The target is an Asp23/Gls24 family envelope stress response protein from Microbacterium sp.

Target sequence: MSDLEPLARRVDDALRAVDGVVDVYAARPLAARVLRTTLDADAPLSAVTENTDGLTVEVSIGVTDASPSVDTARRAAIAVGEALGGTPASLTVRVSRVVRDAGAVGAGGVA

Starting nanobody, numbered sequentially: EVQLLESGGGLVQAGDSLRLSCAASGRTLSTYDVGWFRQAPGKEREFVAAIASDDGKTYYADSVKGRFTISRDNAKNTVYLQMNSLKPEDTAIYYCAAMRFTASGGTIKFNIFIYWGQGTQVTVSS

This is the structural model for those sequences.
């Protein structure tokens, strides 16, 4: 169980480095709340669970509209594949938000 | 389920070329995104190249752009990685990965199954 939490954090970090990904969201909001109250405040946002055939990985991301969302999702899947280190996986990538251009400071000003 | 077998690895000199193959059995690769990844001793597995199933768009790591070319031959159910101008830092075990993307309408949600081959060693001596 503890081995999967570091892996989920690696997945979160990998997603944040993908061109076109602007945010990572809790993949399972209820589960993330439970983890924060029972484990610590920095619980991972992506969900990684182990099955008989490998890993089930669920991620939720916000992406820019500078690229087609499918292209950004592919880059995200590649990044997750790197983070998983060759372990077989079923990956669900949810694009939960599409925002204008990665340069939001210039486009929308400072909030 | 798809089973992948990499081949074409070997020992070569810096500056040489090598062509890796990723052959599939069980299912056709034509509906899968296929990628090459590599892992050097003591390092994490890193992305090399990928080719998309739907439009054939190719993706490359910066470290290999201009030197490596990924291509797909659906008739042979095989994906190739042509590696030119090889450098000692390209030494690694190269793994083929197949990823099936399916998307839901309306809300973009992708379900990806990642299948890995067993790897083929590429060694580039200076």
């Amino acid at each position: 169980m503890s081995d999967l939490e570091p892996l989920a954090r690696r997945v979160d970090d990998a997603l944040r480095a993908v061109d076109g990904v602007v945010d990572v969201y809790a993949a399972r909001p209820l589960a993330a709340r439970v983890l924060r109250t029972t484990l610590d405040a920095d619980a991972p946002l992506s969900a990684v669970t182990e099955n008989t055939d490998g890993l089930t990985v669920e991620v939720s991301i916000g992406v820019t509209d500078a690229s087609p969302s499918v292209d950004t999702a592919r880059r995200a899947a590649i990044a997750v594949g790197e983070a998983l280190g060759g372990t077989p996986a079923s990956l669900t990538v949810r694009v939960s938000r599409v925002v204008r251009d990665a340069g939001a400071v210039g486009a929308g000003g400072v909030a | 389920e798809v089973q992948l077998l990499e081949s074409g690895g070997g020992l070569v000199q810096a500056g040489d070329s090598l062509r890796l193959s990723c052959a599939a059995s069980g299912r056709t690769l034509s509906t899968y995104d296929v990628g090459w990844f590599r892992q050097a001793p003591g390092k994490e597995r890193e992305f090399v190249a990928a080719i998309a199933s739907d439009d054939g768009k190719t993706y490359y790591a910066d470290s290999v752009k201009g030197r490596f070319t990924i291509s797909r031959d659906n008739a042979k159910n095989t994906v190739y990685l042509q590696m030119n101008s090889l450098k000692p830092e390209d030494t690694a075990i190269y793994y083929c990965a197949a990823m099936r993307f399916t998307a839901s309408g309306g809300t973009i949600k992708f379900n990806i199954f990642i299948y890995w081959g067993q790897g083929t060693q590429v060694t580039v001596s200076s």

Nothing here is measured: the structures and the effects on binding all come from structure prediction.

## Step 1: position 112

Isoleucine 112 to tyrosine is a predicted loss for binding against the starting design, our first reference. In CDR3, Ile112 rests on target Ala77, Leu91 and Val93. Tyrosine keeps the backbone bond to Leu91 and adds a hydrogen bond to the target's Arg74 backbone, but leaves Val93, suggesting it is too long for this hydrophobic patch.

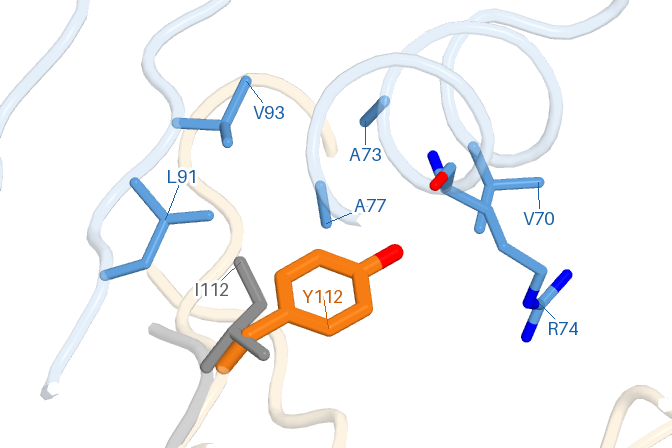
Isoleucine 112 (gray) to tyrosine (orange), with target residues including Arg74, Ala77, Leu91 and Val93 in blue. The close-ups each come from a single predicted structure, whose polar contacts are dashed; a bond that most other predictions lack is treated as absent in the text.

## Step 2: positions 33 and 57

Incorporating aspartate 33 to tyrosine and lysine 57 to tyrosine is expected to reduce affinity. The model cannot place this variant reliably. Removing Asp33's salt bridge to target Arg74 is a plausible cause, since Lys57 only grazes target Asp71, but the changes are not separated.

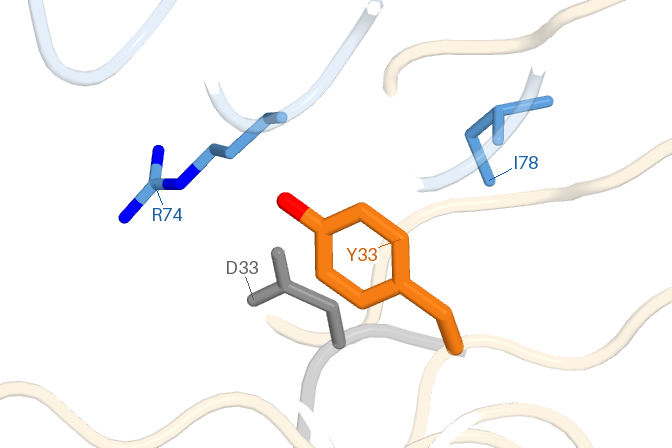
Aspartate 33 to tyrosine, beside target Arg74 and Ile78.

## Step 3: position 113

Phenylalanine 113 to tyrosine, compared with the reference, produces tighter predicted binding and is kept. Phe113 lies against target Ser90. With tyrosine the binder shifts, and the residue meets target Gly81, Gly86 and Thr87 while hydrogen bonding to the backbone of Gly81 and Glu82. The added hydroxyl probably lets the ring anchor at this helix end.

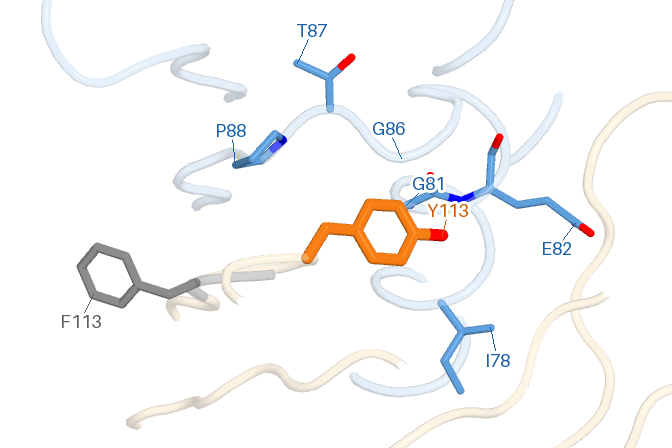
Phenylalanine 113 to tyrosine near target Gly81, Glu82, Gly86 and Thr87, with the old binder overlaid on the new pose.

## Step 4: positions 109 and 113

Computed affinity following lysine 109 to serine and tyrosine 113 to glutamine turns out much lower. Serine gives up most of lysine's contact with target Thr92. The binder moves, and Gln113 falls back to target Ser90, so losing the anchor at the helix end may account for much of the drop.

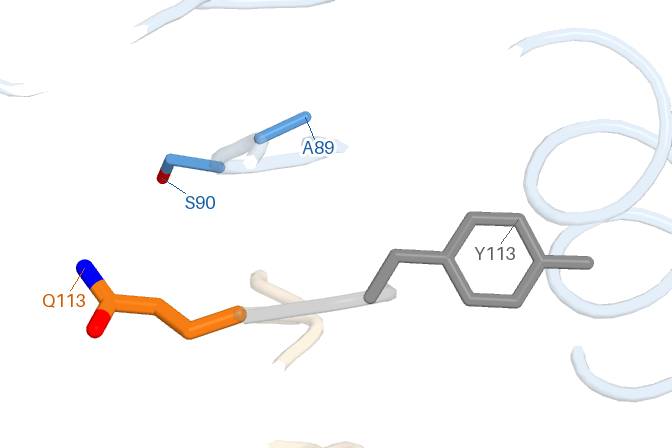
Tyrosine 113 to glutamine near target Ala89 and Ser90, with the old binder overlaid on the new pose.

## Step 5: position 101

In this binder, phenylalanine 101 to isoleucine sharply reduces modelled binding. The ring spans target Val70 and Arg74, whereas isoleucine reaches only Arg74. The pose also changes, and binder Lys57 and Tyr59 lose target Asp71. A broad, flat side chain seems to help seat the binder on this helix.

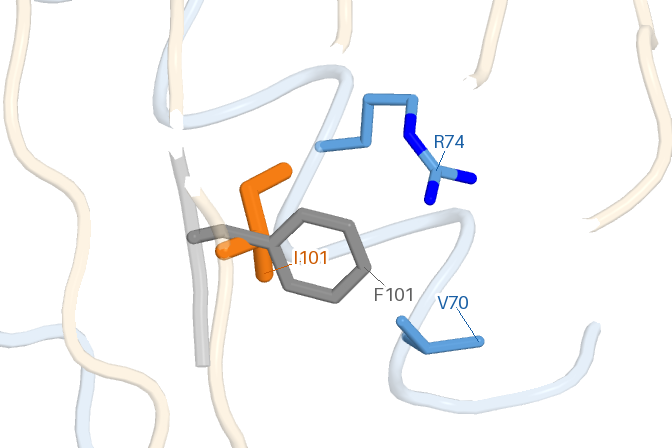
Phenylalanine 101 to isoleucine, with target Val70 and Arg74.

## Step 6: position 114

Isoleucine 114 to tyrosine is a large predicted loss for binding. Ile114 has no consistent partner in the reference. Tyrosine picks up target Ala89, while binder Asp55 ends up near the similarly charged target Asp71. These contacts hardly explain so big a drop.

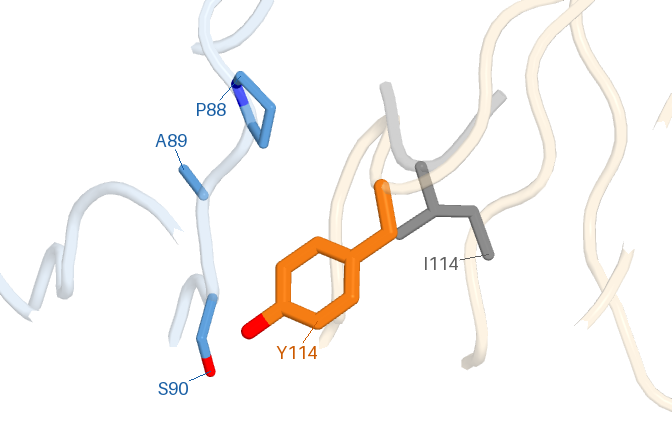
Isoleucine 114 to tyrosine, beside target Pro88, Ala89 and Ser90.

## Step 7: positions 108, 109 and 114

Incorporating isoleucine 108 to threonine, lysine 109 to threonine and isoleucine 114 to tyrosine is predicted to boost affinity, and all three carry forward. As the binder resettles, residue 108 leaves target Val70 and Ala73 and moves its backbone bond from Val93 to Val95. Thr109 only brushes the target strand.

Tyr114 now lies against target Gly81, Ala89 and Leu91, hydrogen bonds to the backbone of Ala77 and Gly81, and pairs its own backbone with Ala89. Binder Tyr113 returns to target Ser90. Given step 6, the threonines may let the loop adopt a register that suits Tyr114, though no single change can take the credit.

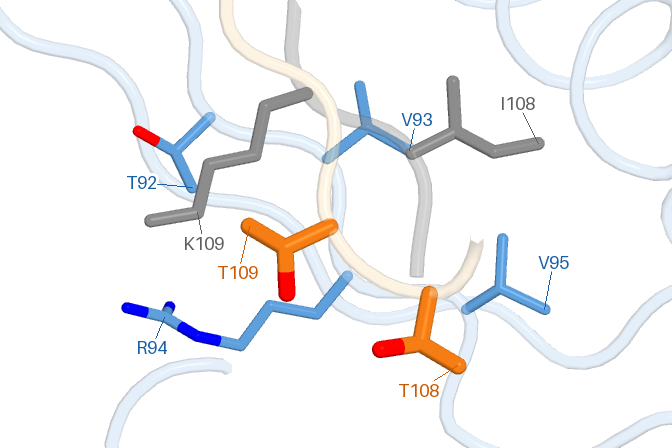
Isoleucine 108 and lysine 109 to threonine along target Thr92 to Val95, with the old binder overlaid on the new pose.

## Step 8: positions 112, 113 and 114

Isoleucine 112 to valine, tyrosine 113 to phenylalanine and tyrosine 114 to aspartate produce far looser predicted binding than the reference. No dependable pose emerges. Shortening residue 112 while putting a charge at 114 likely undermines the hydrophobic contact around target Leu91.

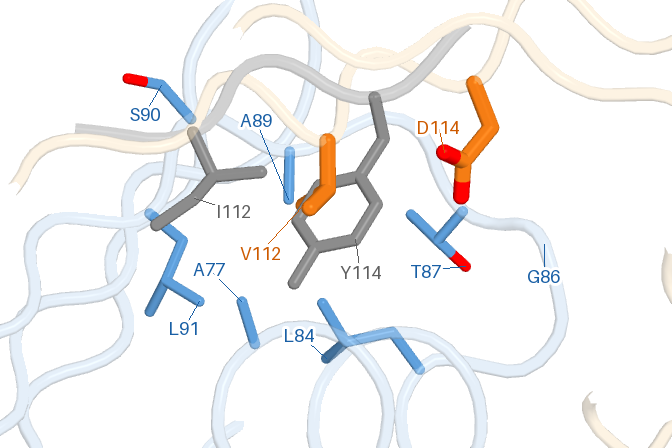
Tyrosine 114 to aspartate and isoleucine 112 to valine, near target Ala77, Ala89 and Leu91.

## Step 9: positions 106 and 113

Modelled affinity following glycine 106 to aspartate and tyrosine 113 to isoleucine turns out higher, making this the new reference. Residue 106 has no lasting target contact before or after, and Ile113 only skims target Ala89 and Ser90, where tyrosine leaned on Ser90. Binder Arg45 gains target Gly86, but the contacts offer no clear explanation.

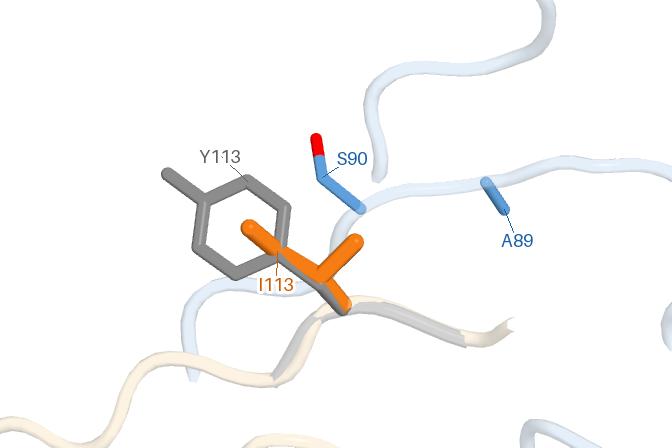
Tyrosine 113 to isoleucine, beside target Ala89 and Ser90.

## Step 10: positions 33 and 101

In this binder, aspartate 33 to asparagine with phenylalanine 101 to tyrosine greatly reduces predicted binding. The variant's placement is uncertain. One change removes a charge paired with target Arg74, and the other adds a hydroxyl to the ring covering target Val70, Ala73 and Arg74. Either could be responsible.

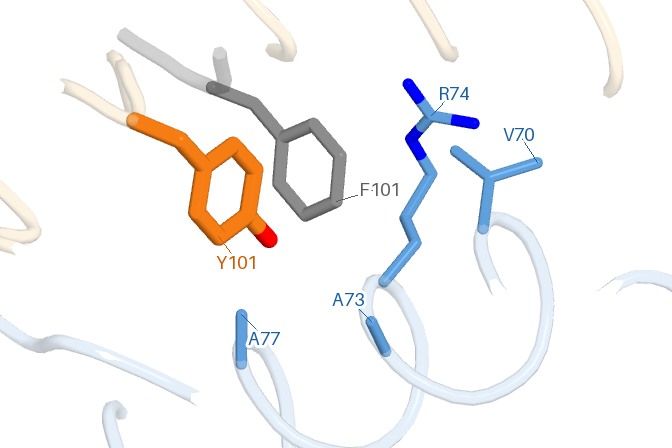
Phenylalanine 101 to tyrosine near target Val70, Ala73 and Arg74, with the variant overlaid on the earlier pose.

## Step 11: position 54

Aspartate 54 to asparagine is roughly binding-neutral in the prediction, so the reference keeps aspartate. This CDR2 residue trades its salt bridge with target Arg74 for a hydrogen bond. A neutral polar partner appears sufficient, perhaps because binder Asp33 still supplies a negative charge.

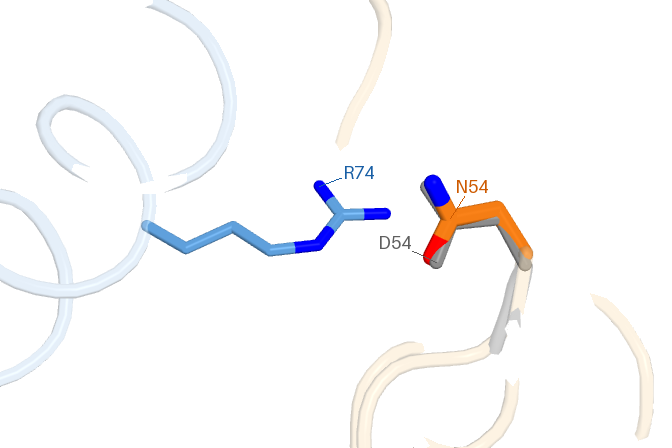
Aspartate 54 to asparagine, with target Arg74.

## Step 12: positions 50, 54 and 101

Incorporating alanine 50 to tyrosine, aspartate 54 to leucine and phenylalanine 101 to tyrosine is expected to reduce affinity. Tyr50 adds packing against target Arg74 and Ile78, and binder Asp55 takes over the salt bridge that Leu54 cannot make. However, Tyr101 loses target Val70 and Ala73, and binder Asp33 no longer nestles against Arg74. Those losses may outweigh the additions.

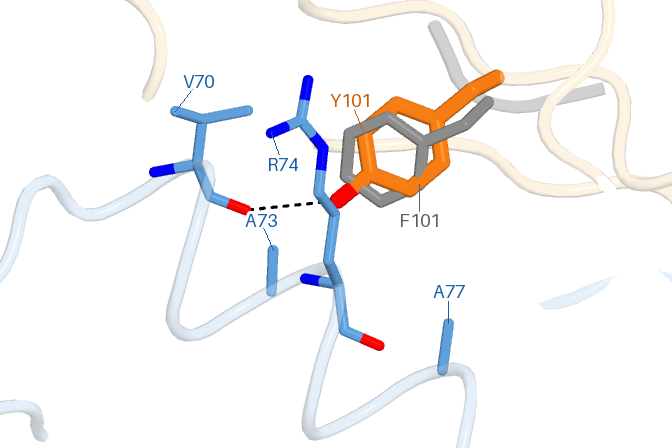
Phenylalanine 101 to tyrosine, with target Val70, Ala73, Arg74 and Ala77.

## Step 13: positions 54, 111 and 112

Against the reference, aspartate 54 to asparagine, asparagine 111 to aspartate and isoleucine 112 to histidine produce much looser computed binding. Residues 111 and 112 keep their partners, target Thr92, Ala77 and Leu91. The binder shifts, though, taking Asn54 from target Arg74 to Asp71 and binder Arg45 off target Gly85 and Gly86. Since Asn54 alone is neutral, suspicion falls on the new charge at 111 or the polar ring at 112.

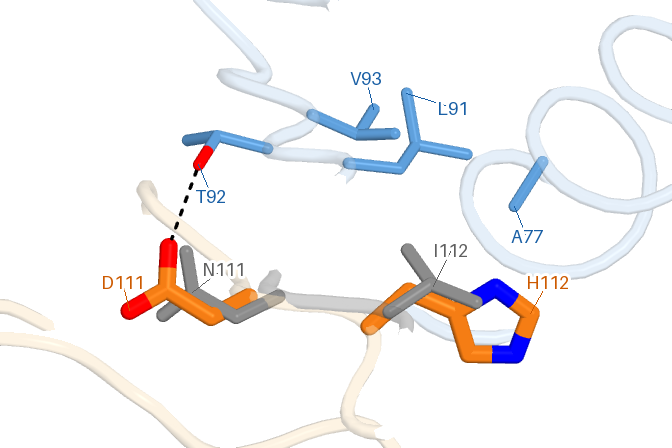
Isoleucine 112 to histidine and asparagine 111 to aspartate, near target Ala77, Leu91 and Thr92.

## Step 14: positions 108 and 114

Predicted affinity following threonine 108 to isoleucine and tyrosine 114 to isoleucine turns out far lower. The backbone bonds to target Val95 and Ala89 both survive, but Tyr114's packing and its hydrogen bonds to the helix disappear. That points to the tyrosine side chain, although position 108 may contribute.

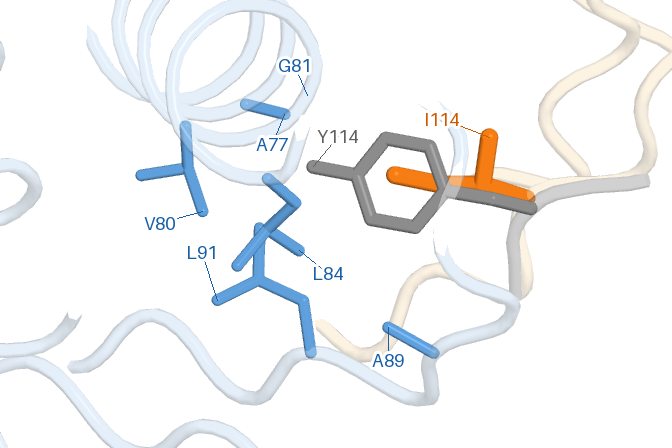
Tyrosine 114 to isoleucine, among target Ala77, Gly81, Ala89 and Leu91.

## Step 15: positions 112, 113 and 114

In this binder, isoleucine 112 to leucine, isoleucine 113 to leucine and tyrosine 114 to arginine strongly reduce modelled binding. There is no trustworthy pose to inspect. Arginine's charge probably fits poorly in the tyrosine's largely nonpolar site, and leucine's different branching at 112 may also matter.

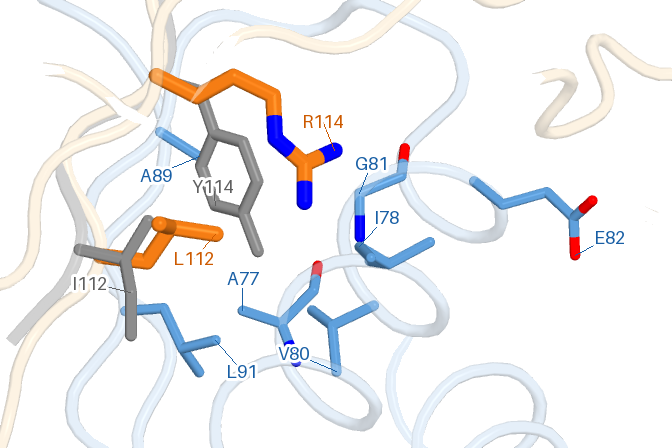
Tyrosine 114 to arginine and isoleucine 112 to leucine near target Ala77, Gly81 and Leu91, with the variant overlaid on the earlier pose.

## Step 16: positions 110 and 112

Phenylalanine 110 to methionine with isoleucine 112 to methionine is a heavy predicted loss for binding. In the reference, Phe110 covers target Ser69, Val70, Ala73 and Val95, and Ile112 covers Ala77 and Leu91. The variant cannot be placed with confidence, which hints that flexible hydrophobic chains are no substitute for these shapes.

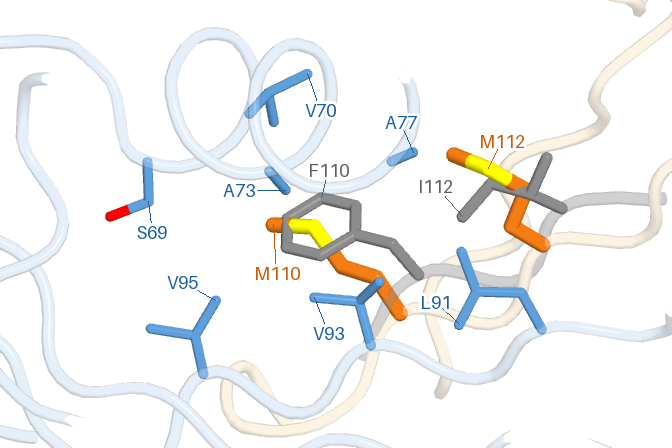
Phenylalanine 110 and isoleucine 112 to methionine, near target Val70, Ala73, Leu91 and Val95.

## Step 17: positions 50, 113 and 114

Incorporating alanine 50 to lysine, isoleucine 113 to serine and tyrosine 114 to asparagine is predicted to reduce affinity severely. Without a settled pose, the reasons are tentative. Asparagine lacks the tyrosine's reach and surface, and lysine puts a positive charge near target Ile78 and Arg74.

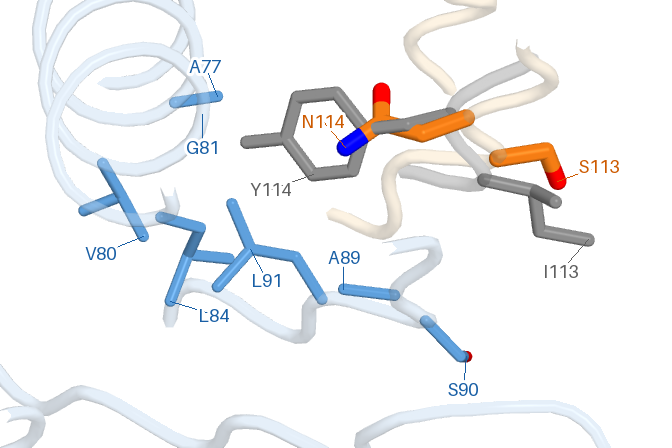
Tyrosine 114 to asparagine and isoleucine 113 to serine, near target Gly81, Ala89, Ser90 and Leu91.

## What the predictions favor

The best design is the one from step 9: EVQLLESGGGLVQAGDSLRLSCAASGRTLSTYDVGWFRQAPGKEREFVAAIASDDGKTYYADSVKGRFTISRDNAKNTVYLQMNSLKPEDTAIYYCAAMRFTASGDTTTFNIIYYWGQGTQVTVSS

It carries glycine 106 to aspartate, isoleucine 108 to threonine, lysine 109 to threonine, phenylalanine 113 to isoleucine and isoleucine 114 to tyrosine. Its predicted binding is far better than the starting design's, and its interface is modelled with confidence.

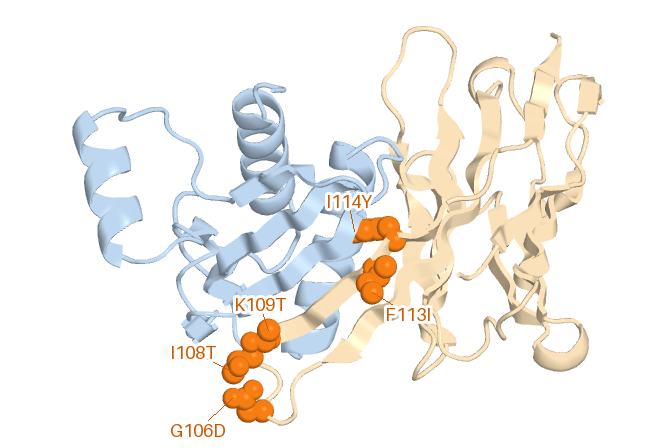
The final complex, with the target pale blue, the binder pale orange and the changed side chains as orange spheres.

The predictions favor a CDR3 that runs along the target's strand, with binder residues 108, 110, 112 and 114 making backbone bonds to target Val95, Val93, Leu91 and Ala89. Between that strand and the helix, they prefer phenylalanine at 110, isoleucine at 112 and tyrosine at 114. The tyrosine depends on context, and helps only in designs that also have threonines at 108 and 109. Position 113 then needs little target contact.

On the helix, the favored binder lays Phe101 across target Val70, Ala73 and Arg74. It meets Arg74 with an acid at 33 and either aspartate or asparagine at 54. Framework residues Phe37, Glu44, Arg45, Phe47 and Trp116 add contacts but are not varied here.

The predictions argue against replacing Phe101, Phe110 or Ile112, removing Asp33's charge, or giving up Tyr114 once it is seated. Much of that evidence comes from combined changes, so the individual cases are firmest for Phe101 and Ile112.